How can an antibody cover exposed hydrophobic side chains while satisfying the charges around them? This site on a DUF1659 domain-containing protein from Turicibacter poses that problem: phenylalanine, tyrosine and leucine lie along a helix and its neighbouring strands, among lysines and an arginine.

Target sequence: MQDIYDRKLSIYLTAGQDDEGKDIVKAKSFSNVRLDTTDEELSQFAEKYVALSSGTHTKSVVADYRML

Starting antibody Fv: VH: EVQLVQSGAEVKKPGSSVKVSCKASGGSFSKSLISWVRQAPGQGLEWMGVIDNYDGDTNYAQKFQGRVTITADESTSTAYMELSSLRSEDTAVYYCARHIFFNPEGNSYYWGQGTLVTVSS VL: NFMLTQPHSVSESPGKTVTISCTRSSGSFVGNLVQWYQQRPGSAPTTVIYEDDDRPSGVPDRFSGSIDSSSNSASLTISGLKTEDEADYYCQSLHLLTLYSVFGGGTKLTVL

This is the structural model for those sequences.
Amino acid sequence: MQDIYDRKLSIYLTAGQDDEGKDIVKAKSFSNVRLDTTDEELSQFAEKYVALSSGTHTKSVVADYRML
Amino acid sequence: EVQLVQSGAEVKKPGSSVKVSCKASGGSFSKSLISWVRQAPGQGLEWMGVIDNYDGDTNYAQKFQGRVTITADESTSTAYMELSSLRSEDTAVYYCARHIFFNPEGNSYYWGQGTLVTVSS
Amino acid sequence: NFMLTQPHSVSESPGKTVTISCTRSSGSFVGNLVQWYQQRPGSAPTTVIYEDDDRPSGVPDRFSGSIDSSSNSASLTISGLKTEDEADYYCQSLHLLTLYSVFGGGTKLTVL
């Protein structure tokens, strides 16, 4: 039993470069992800989102928030 | 500023077809969704279908399956919606809308101005 | 095959907060992106919220979007209500993997 009360998906993509030539990375986050959403469903969603995006995908992160 | 410019109003007879165009001005057409939405007089917005400008995939509302075809021409940055077997209930303003995913330099969602299609005998 | 249900009308006074609901008849918002559109009479719609909670440039931050999985509902919240907010509002759910969409029936917001 996990006391998870919230879940977020964040998809990170490059958005150009800063003045020093380093990649700028930004994220689109989706709050209120249902707690029963599978990793496979989240991965498929992220892949489709990236396919319709102009930046280069760097990572996708699932954050689970739990009570201590 | 990116705009979507649609073709002009049309008057059609029942049983014919109409093809409405939607041209993106001032921006890239690729890697976006183009949706078609209509609004009959005094009614709400009704989704007709969509094209994915990356893969060319389409999906249509069940009500219009078999009568609607959505296409895109990347070289002219223009999407098209063709509705066949027209009837009076198809009288509506037809809108295109473009959803640009992950757009750090601008807005991600735009609407065309609408195209009035009138179906009458 | 599902519907999005919105109240037919809502009204509220200037300066107050209004929330417009958008409830799914079946299934969930998982895998969906929710948009909110504003339409004034005689005009094309404009987007006030896209991808659940993002605002286009030029849309004030008193407009916010949220999804409540427990009630299977999306919400548009407009705080600090102004008379120019009087319009019809539509929700839309886009299922990203299939590209399938459904629109809600629309809500007339009156600012009195």

Every structure and outcome here is a prediction, with no experimental measurement behind it. Numbering runs sequentially along each chain and follows no antibody scheme. Binder residues are marked heavy or light, and each mutant is made from, and compared with, the running best.

## Mutant 1

Problem: What would you expect from heavy Leu33→Val + heavy Phe101→Asp + light Leu96→Tyr?

Solution: Expect much weaker binding. Originally, heavy Leu33 and Phe101 both rest on target Leu52, while light Leu96 lies against target Phe45, Lys48 and Tyr49. The mutant cannot be placed reliably, so its contacts are unknown. Disrupted hydrophobic packing is plausible, but no single substitution can be blamed.

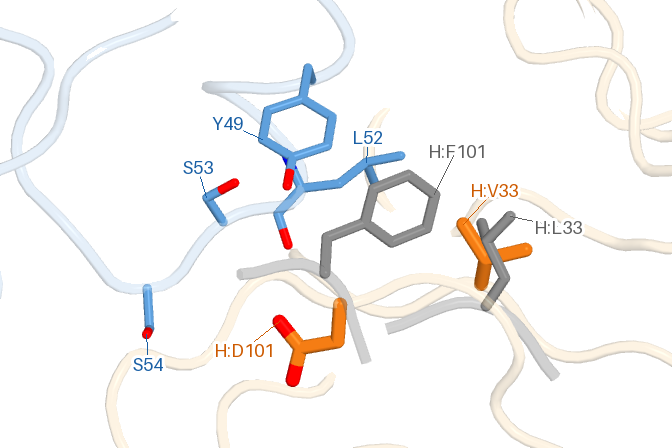
Heavy Phe101→Asp and Leu33→Val near target Tyr49, Leu52 and Ser53, with old side chains gray, new ones orange and target residues blue. Throughout, dashed lines are the polar contacts of just the one model drawn; some don't hold up in repeat predictions, and the text doesn't count them.

## Mutant 2

Problem: In the model, does light Glu51→Trp tighten or loosen the complex?

Solution: It loosens the complex. The glutamate packs against and hydrogen-bonds to target Tyr49. Tryptophan does neither, keeping only the backbone hydrogen bond to target Lys28, and light Leu96 loses target Lys48 and Tyr49. A slim hydrogen-bond acceptor seems to suit this spot better than a bulky ring.

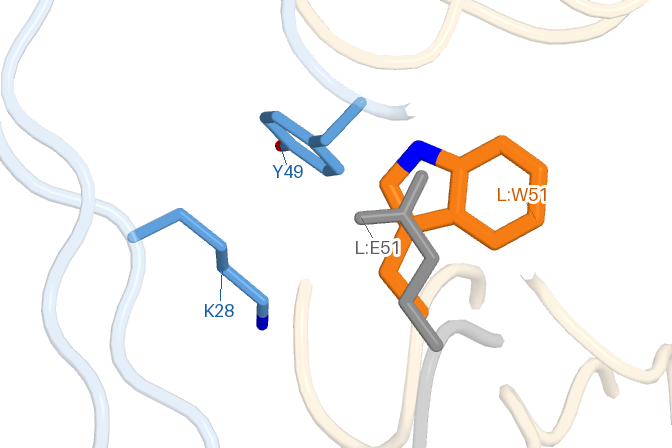
Light Glu51→Trp beside target Lys28 and Tyr49.

## Mutant 3

Problem: Is the predicted effect of heavy Pro104→Glu on affinity positive, negative or null?

Solution: Positive, and this becomes the running best. Both residues meet target Ala15 from CDR-H3, so the contacts do not explain the gain. A negative charge may suit this lysine-rich surface, although no new salt bridge appears.

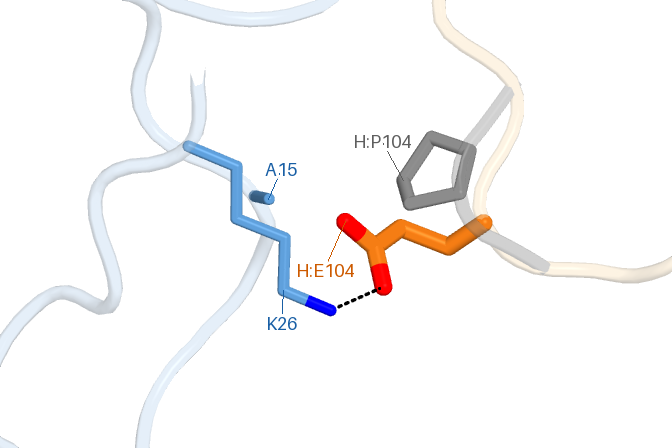
Heavy Pro104→Glu near target Ala15 and Lys26.

## Mutant 4

Problem: What would you expect if heavy Phe101→Tyr were applied?

Solution: Expect much weaker binding. Either ring covers target Tyr49 and Leu52, and tyrosine even adds a backbone hydrogen bond with the latter. However, light Leu33 loses target Phe45. The hydroxyl may be awkward to accommodate, but these contacts hardly account for so large a drop.

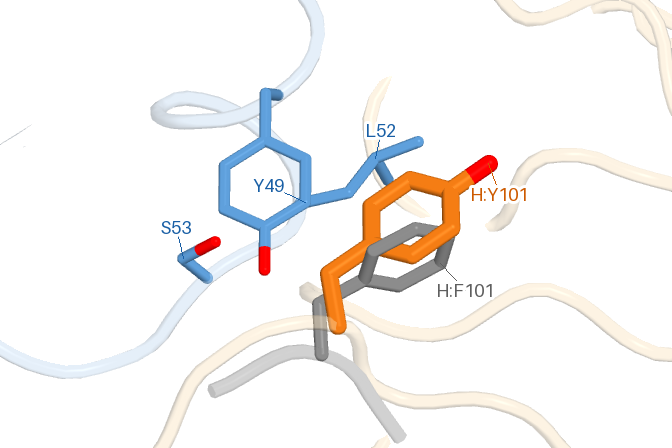
Heavy Phe101→Tyr with target Tyr49, Leu52 and Ser53.

## Mutant 5

Problem: Does heavy Glu104→Ile + light Asn32→Arg + light Leu33→Trp tighten or loosen the modelled complex?

Solution: It loosens it greatly. Isoleucine keeps target Ala15, arginine loses the asparagine's faint contact with target Phe45, and tryptophan adds target Tyr49 to the leucine's Phe30 and Phe45. Crowding or a more positive charge could be responsible; the combination cannot separate them.

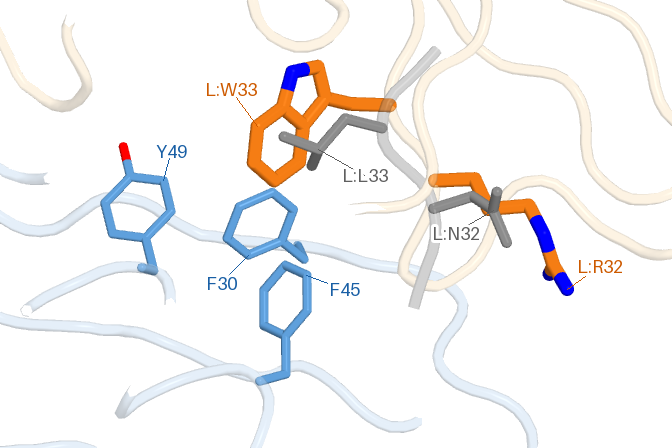
Light Leu33→Trp and Asn32→Arg near target Phe30, Phe45 and Tyr49.

## Mutant 6

Problem: Is the computed effect of light Asp52→Asn on affinity positive, negative or null?

Solution: Positive, so the asparagine is carried forward. This CDR-L2 position only grazes target Phe30 before and after, leaving the gain unexplained by contacts. Perhaps a neutral amide is easier than a carboxylate to shield from water beside an aromatic ring.

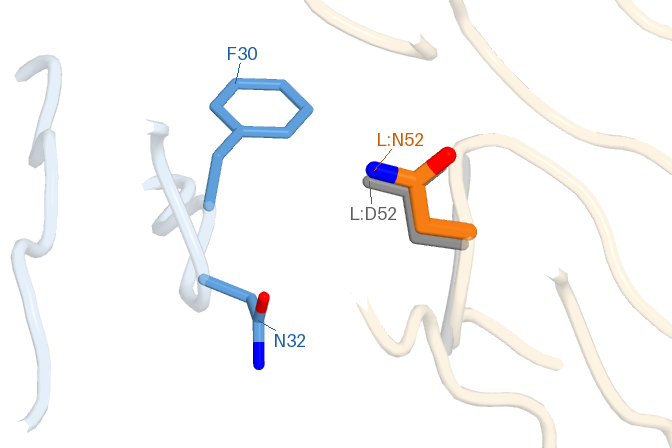
Light Asp52→Asn near target Phe30 and Asn32.

## Mutant 7

Problem: What would you expect from heavy Phe102→Leu + light Asn52→Ser + light Leu96→Asp?

Solution: Expect far weaker binding. Heavy Leu102 keeps target Lys26 and reaches Ala27, but gives up Leu13, Ala15 and Tyr49. Light Asp96 merely brushes target Phe45, where leucine lay along the helix, and light Ser52 makes no lasting contact. Stripping two hydrophobic patches together probably explains the loss.

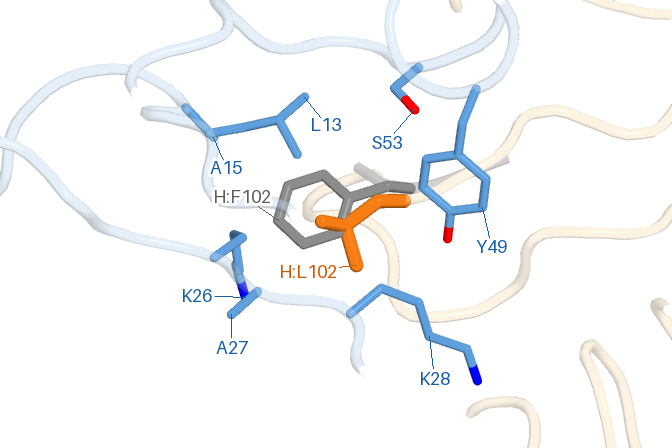
Heavy Phe102→Leu among target Leu13, Ala15, Lys26, Ala27 and Tyr49.

## Mutant 8

Problem: In the model, does heavy Leu33→Met + heavy Asp52→Tyr + light Glu51→Phe tighten or loosen the complex?

Solution: It loosens it sharply. Methionine retains target Leu52, while tyrosine replaces a salt bridge to target Lys48 with simple packing. Phenylalanine touches target Lys28, Phe30 and Tyr49 but forfeits both of the glutamate's hydrogen bonds. The added nonpolar contact apparently cannot repay the lost polar pairings.

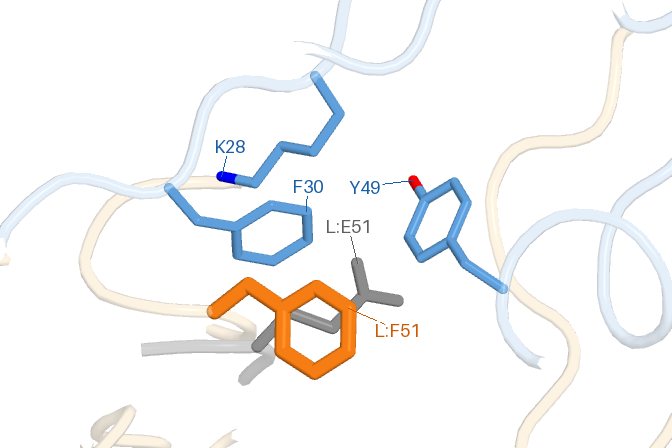
Light Glu51→Phe with target Lys28, Phe30 and Tyr49.

## Mutant 9

Problem: Is the predicted effect of heavy Asp52→Ala on affinity positive, negative or null?

Solution: Roughly null, and the running best stands. The salt bridge to target Lys48 disappears, alanine just skims target Leu52, and heavy Tyr54 settles against that leucine. The bridge may be worth little, as is common near solvent, or the new packing may offset it.

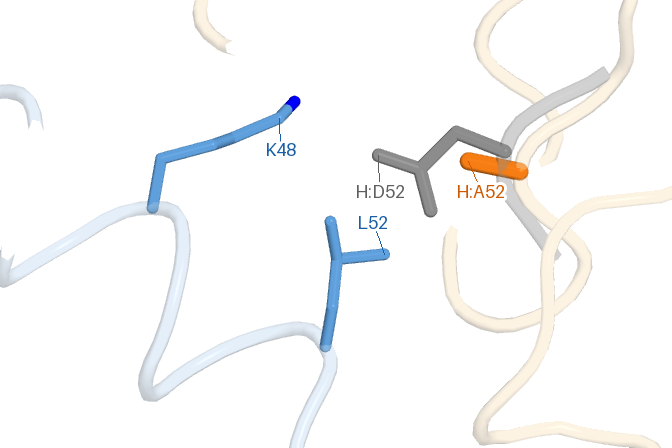
Heavy Asp52→Ala beside target Lys48 and Leu52.

## Mutant 10

Problem: What would you expect if light Leu33→Phe were applied?

Solution: Expect much weaker binding. The ring keeps target Phe30 and Phe45 and adds Tyr49, yet light Val30 leaves target Arg34, and hydrogen bonds to target Asn32 and Ala51 vanish. Extra bulk here probably displaces the rest of the interface, which would also fit the tryptophan in mutant 5.

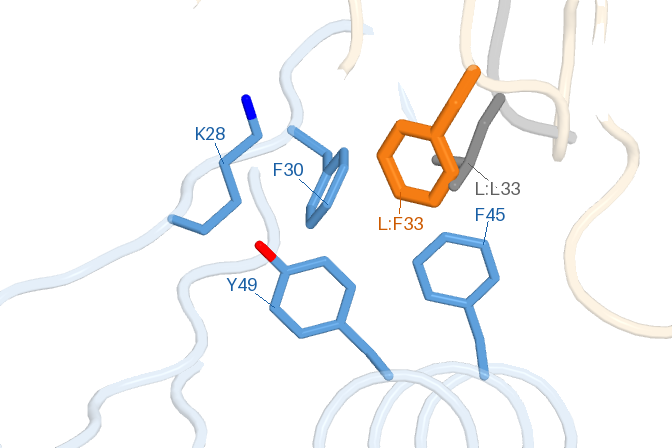
Light Leu33→Phe among target Lys28, Phe30, Phe45 and Tyr49.

## Mutant 11

Problem: Does light Leu96→Tyr tighten or loosen the modelled complex?

Solution: It loosens it greatly. This CDR-L3 leucine spans target Phe45, Lys48 and Tyr49, whereas tyrosine holds only Phe45. Light Ile67 and Ser69 also lose their hydrogen bonds to target Asn32. The long, flat ring seems unable to nestle where a compact, branched chain does.

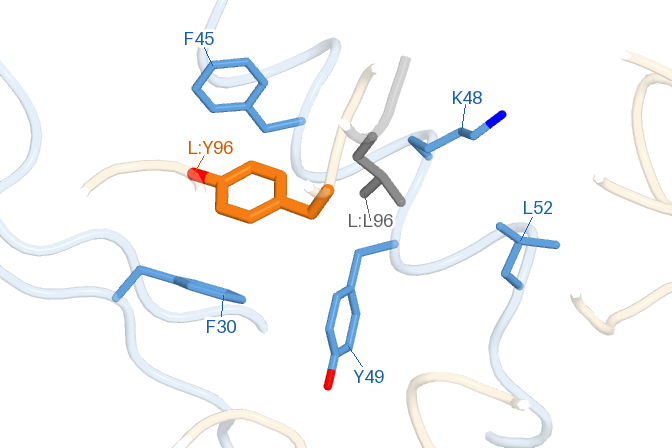
Light Leu96→Tyr near target Phe45, Lys48 and Tyr49.

## Mutant 12

Problem: Is the computed effect of heavy Leu33→Ile + heavy Asp55→Leu + heavy Asn103→Ser on affinity positive, negative or null?

Solution: Positive, and all three join the running best. Locally, contact shrinks: isoleucine only grazes target Leu52, heavy positions 52 and 55 both lose salt bridges to target Lys48, and serine brushes target Ser54 as asparagine did. Elsewhere, light Glu51 trades its backbone hydrogen bond with target Lys28 for a salt bridge and packing. The binder may sit better overall, but no one substitution can take the credit.

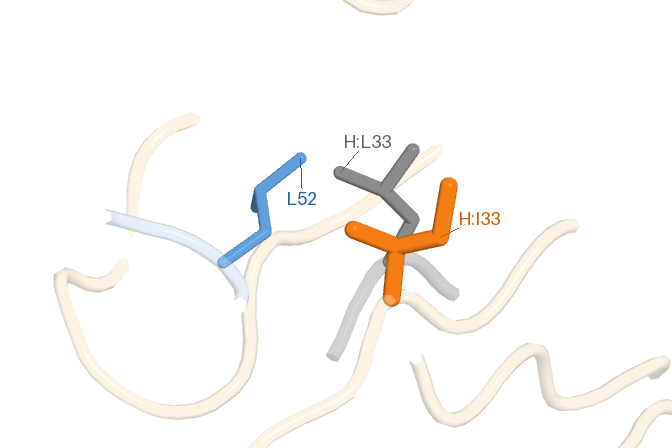
Heavy Leu33→Ile beside target Leu52.

## Mutant 13

Problem: What would you expect from light Ser28→Phe?

Solution: Expect roughly unchanged binding, so serine stays. Both side chains lean on target Arg34. Light Ser69 gains hydrogen bonds to target Asn32, while heavy Lys31 stops packing against target Ser53. This part of CDR-L1 appears to have room for a ring without rewarding it.

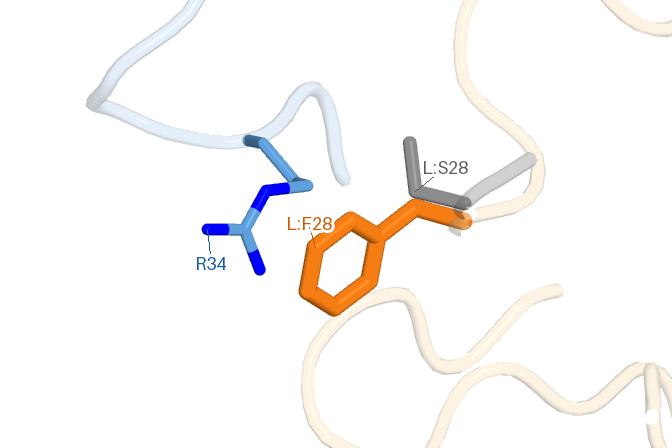
Light Ser28→Phe beside target Arg34.

## Mutant 14

Problem: In the model, does heavy Phe102→Tyr tighten or loosen the complex?

Solution: It loosens the complex. Tyrosine keeps target Leu13, Ala15 and Tyr49, adds Thr14, Ser53 and Gly55, and hydrogen-bonds to the backbone of Leu13 and Thr14, but loses Lys26. Burying the hydroxyl may cost more than its new bonds return.

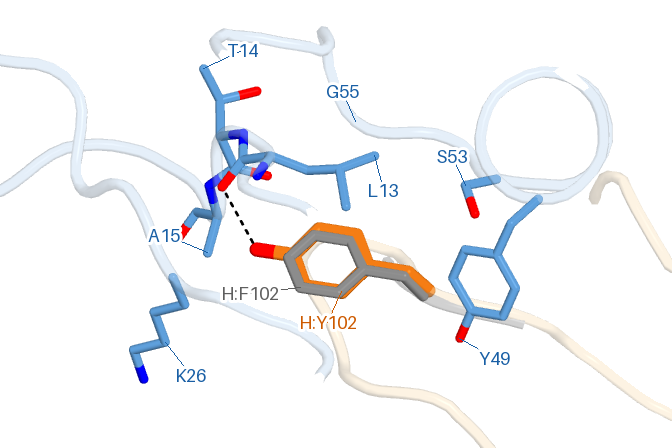
Heavy Phe102→Tyr among target Leu13, Thr14, Ala15, Lys26 and Tyr49.

## Mutant 15

Problem: Is the predicted effect of heavy Glu104→Phe + light Val30→Ile + light Leu96→Ile on affinity positive, negative or null?

Solution: Negative. Heavy Phe104 keeps target Ala15 but loses the Gly16 contact that the glutamate now makes. Light Ile30 reaches target Thr37 as well as Arg34, and light Ile96 retains the leucine's partners. Losing the glutamate is a plausible cause given mutant 3, though it is not isolated here.

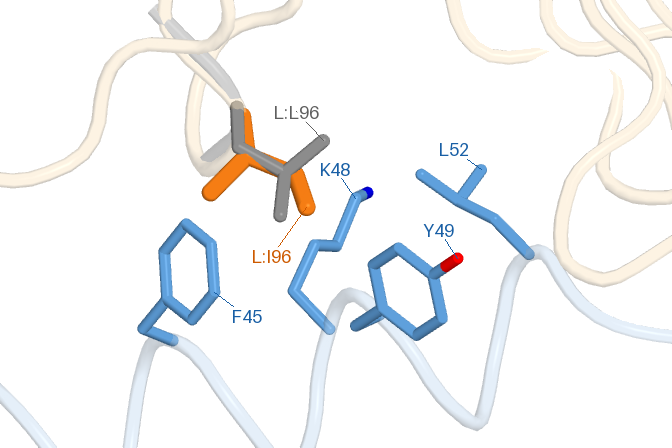
Light Leu96→Ile with target Phe45, Lys48, Tyr49 and Leu52.

## Mutant 16

Problem: What would you expect if heavy Phe102→Pro were applied?

Solution: Expect far weaker binding. Proline touches only target Ser53, abandoning Leu13, Ala15, Lys26 and Tyr49. The backbone hydrogen bond with target Ser54 passes to heavy Phe101, and heavy Glu104 loses its packing. Proline lacks both the aromatic ring and a backbone NH, and probably reshapes the loop.

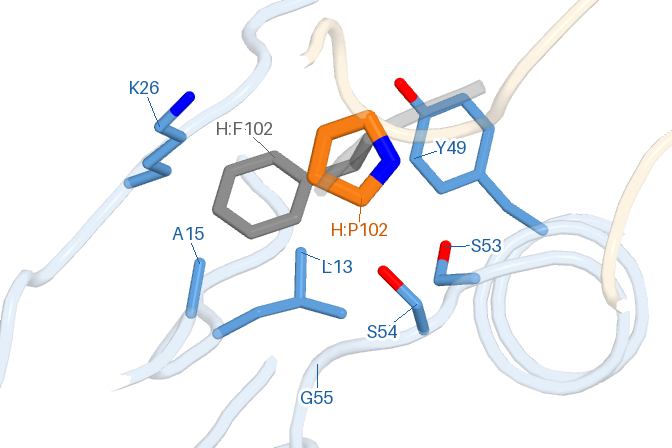
Heavy Phe102→Pro near target Leu13, Ala15, Lys26, Tyr49, Ser53 and Ser54.

## Mutant 17

Problem: Does heavy Phe101→Ile + heavy Ser103→Lys + light Leu97→Lys tighten or loosen the modelled complex?

Solution: It loosens it greatly. Isoleucine keeps target Tyr49 and Leu52 and adds Ser53, but neighbouring heavy Phe102 loses target Ala15 and its backbone bond with Ser54. Heavy Lys103 finds no stable partner, and light Lys97 only skims target Gln44 and Lys48, which leucine covered. A shifted loop and repulsion from the target's lysines could both contribute.

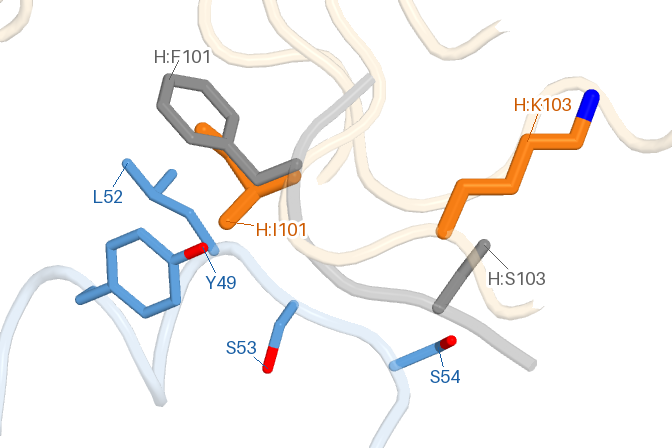
Heavy Phe101→Ile and Ser103→Lys near target Tyr49, Leu52, Ser53 and Ser54.

## Mutant 18

Problem: On the current running best, is the predicted effect of light Leu96→Tyr on affinity positive, negative or null?

Solution: Strongly negative. Tyrosine again retains only target Phe45, surrendering Lys48, Tyr49 and now Leu52. Heavy Asp52 regains its salt bridge to target Lys48 without rescuing the mutant. Agreement with mutant 11 suggests a local problem of shape.

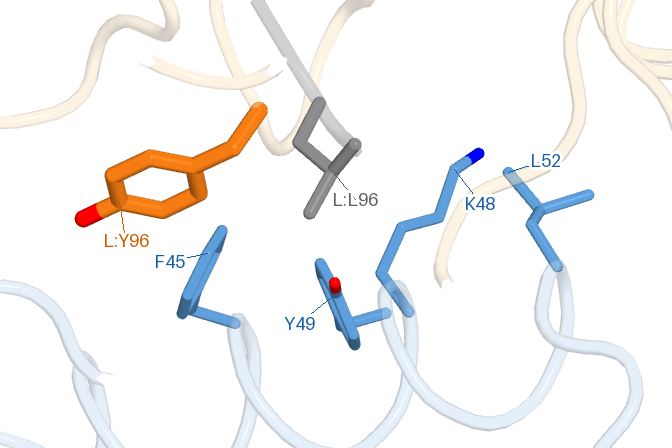
Light Leu96→Tyr with target Phe45, Lys48, Tyr49 and Leu52.

## What the predictions favor

The best design overall is mutant 12, predicted to bind far better than the start. It carries heavy Leu33→Ile + heavy Asp55→Leu + heavy Asn103→Ser + heavy Pro104→Glu + light Asp52→Asn.

Its sequence: VH: EVQLVQSGAEVKKPGSSVKVSCKASGGSFSKSIISWVRQAPGQGLEWMGVIDNYLGDTNYAQKFQGRVTITADESTSTAYMELSSLRSEDTAVYYCARHIFFSEEGNSYYWGQGTLVTVSS VL: NFMLTQPHSVSESPGKTVTISCTRSSGSFVGNLVQWYQQRPGSAPTTVIYENDDRPSGVPDRFSGSIDSSSNSASLTISGLKTEDEADYYCQSLHLLTLYSVFGGGTKLTVL

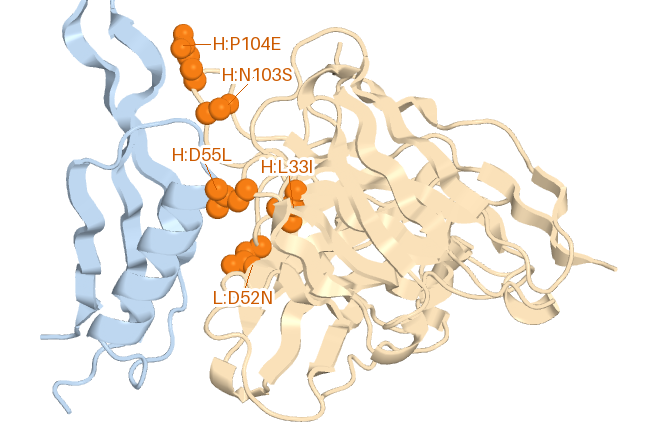
The whole final complex, with the target pale blue, the binder pale orange and side chains that differ from the start as orange spheres.

The predictions favor a closely fitted hydrophobic core. Heavy Phe101 covers target Tyr49 and Leu52, and heavy Phe102 reaches from target Tyr49 to Leu13, Ala15 and Lys26; both positions prefer a ring without a hydroxyl. Light Leu33 against target Phe30 and Phe45, and light Leu96 along the helix, fare better as leucines than as aromatics. Light Leu97 extends that packing to target Gln44 and Lys48.

Around the core, the models favor glutamate at light 51, paired with target Lys28 and Tyr49, along with glutamate at heavy 104 and neutral asparagine at light 52. Salt bridges to target Lys48 look dispensable, and light 28 accepts either serine or phenylalanine.

Avoid enlarging the core side chains, putting proline at heavy 102 or replacing light Glu51 with a ring. Charges in the core also look unfavorable, though they appear only in combined substitutions. On this target, the predictions reward fit more than sheer extent of contact.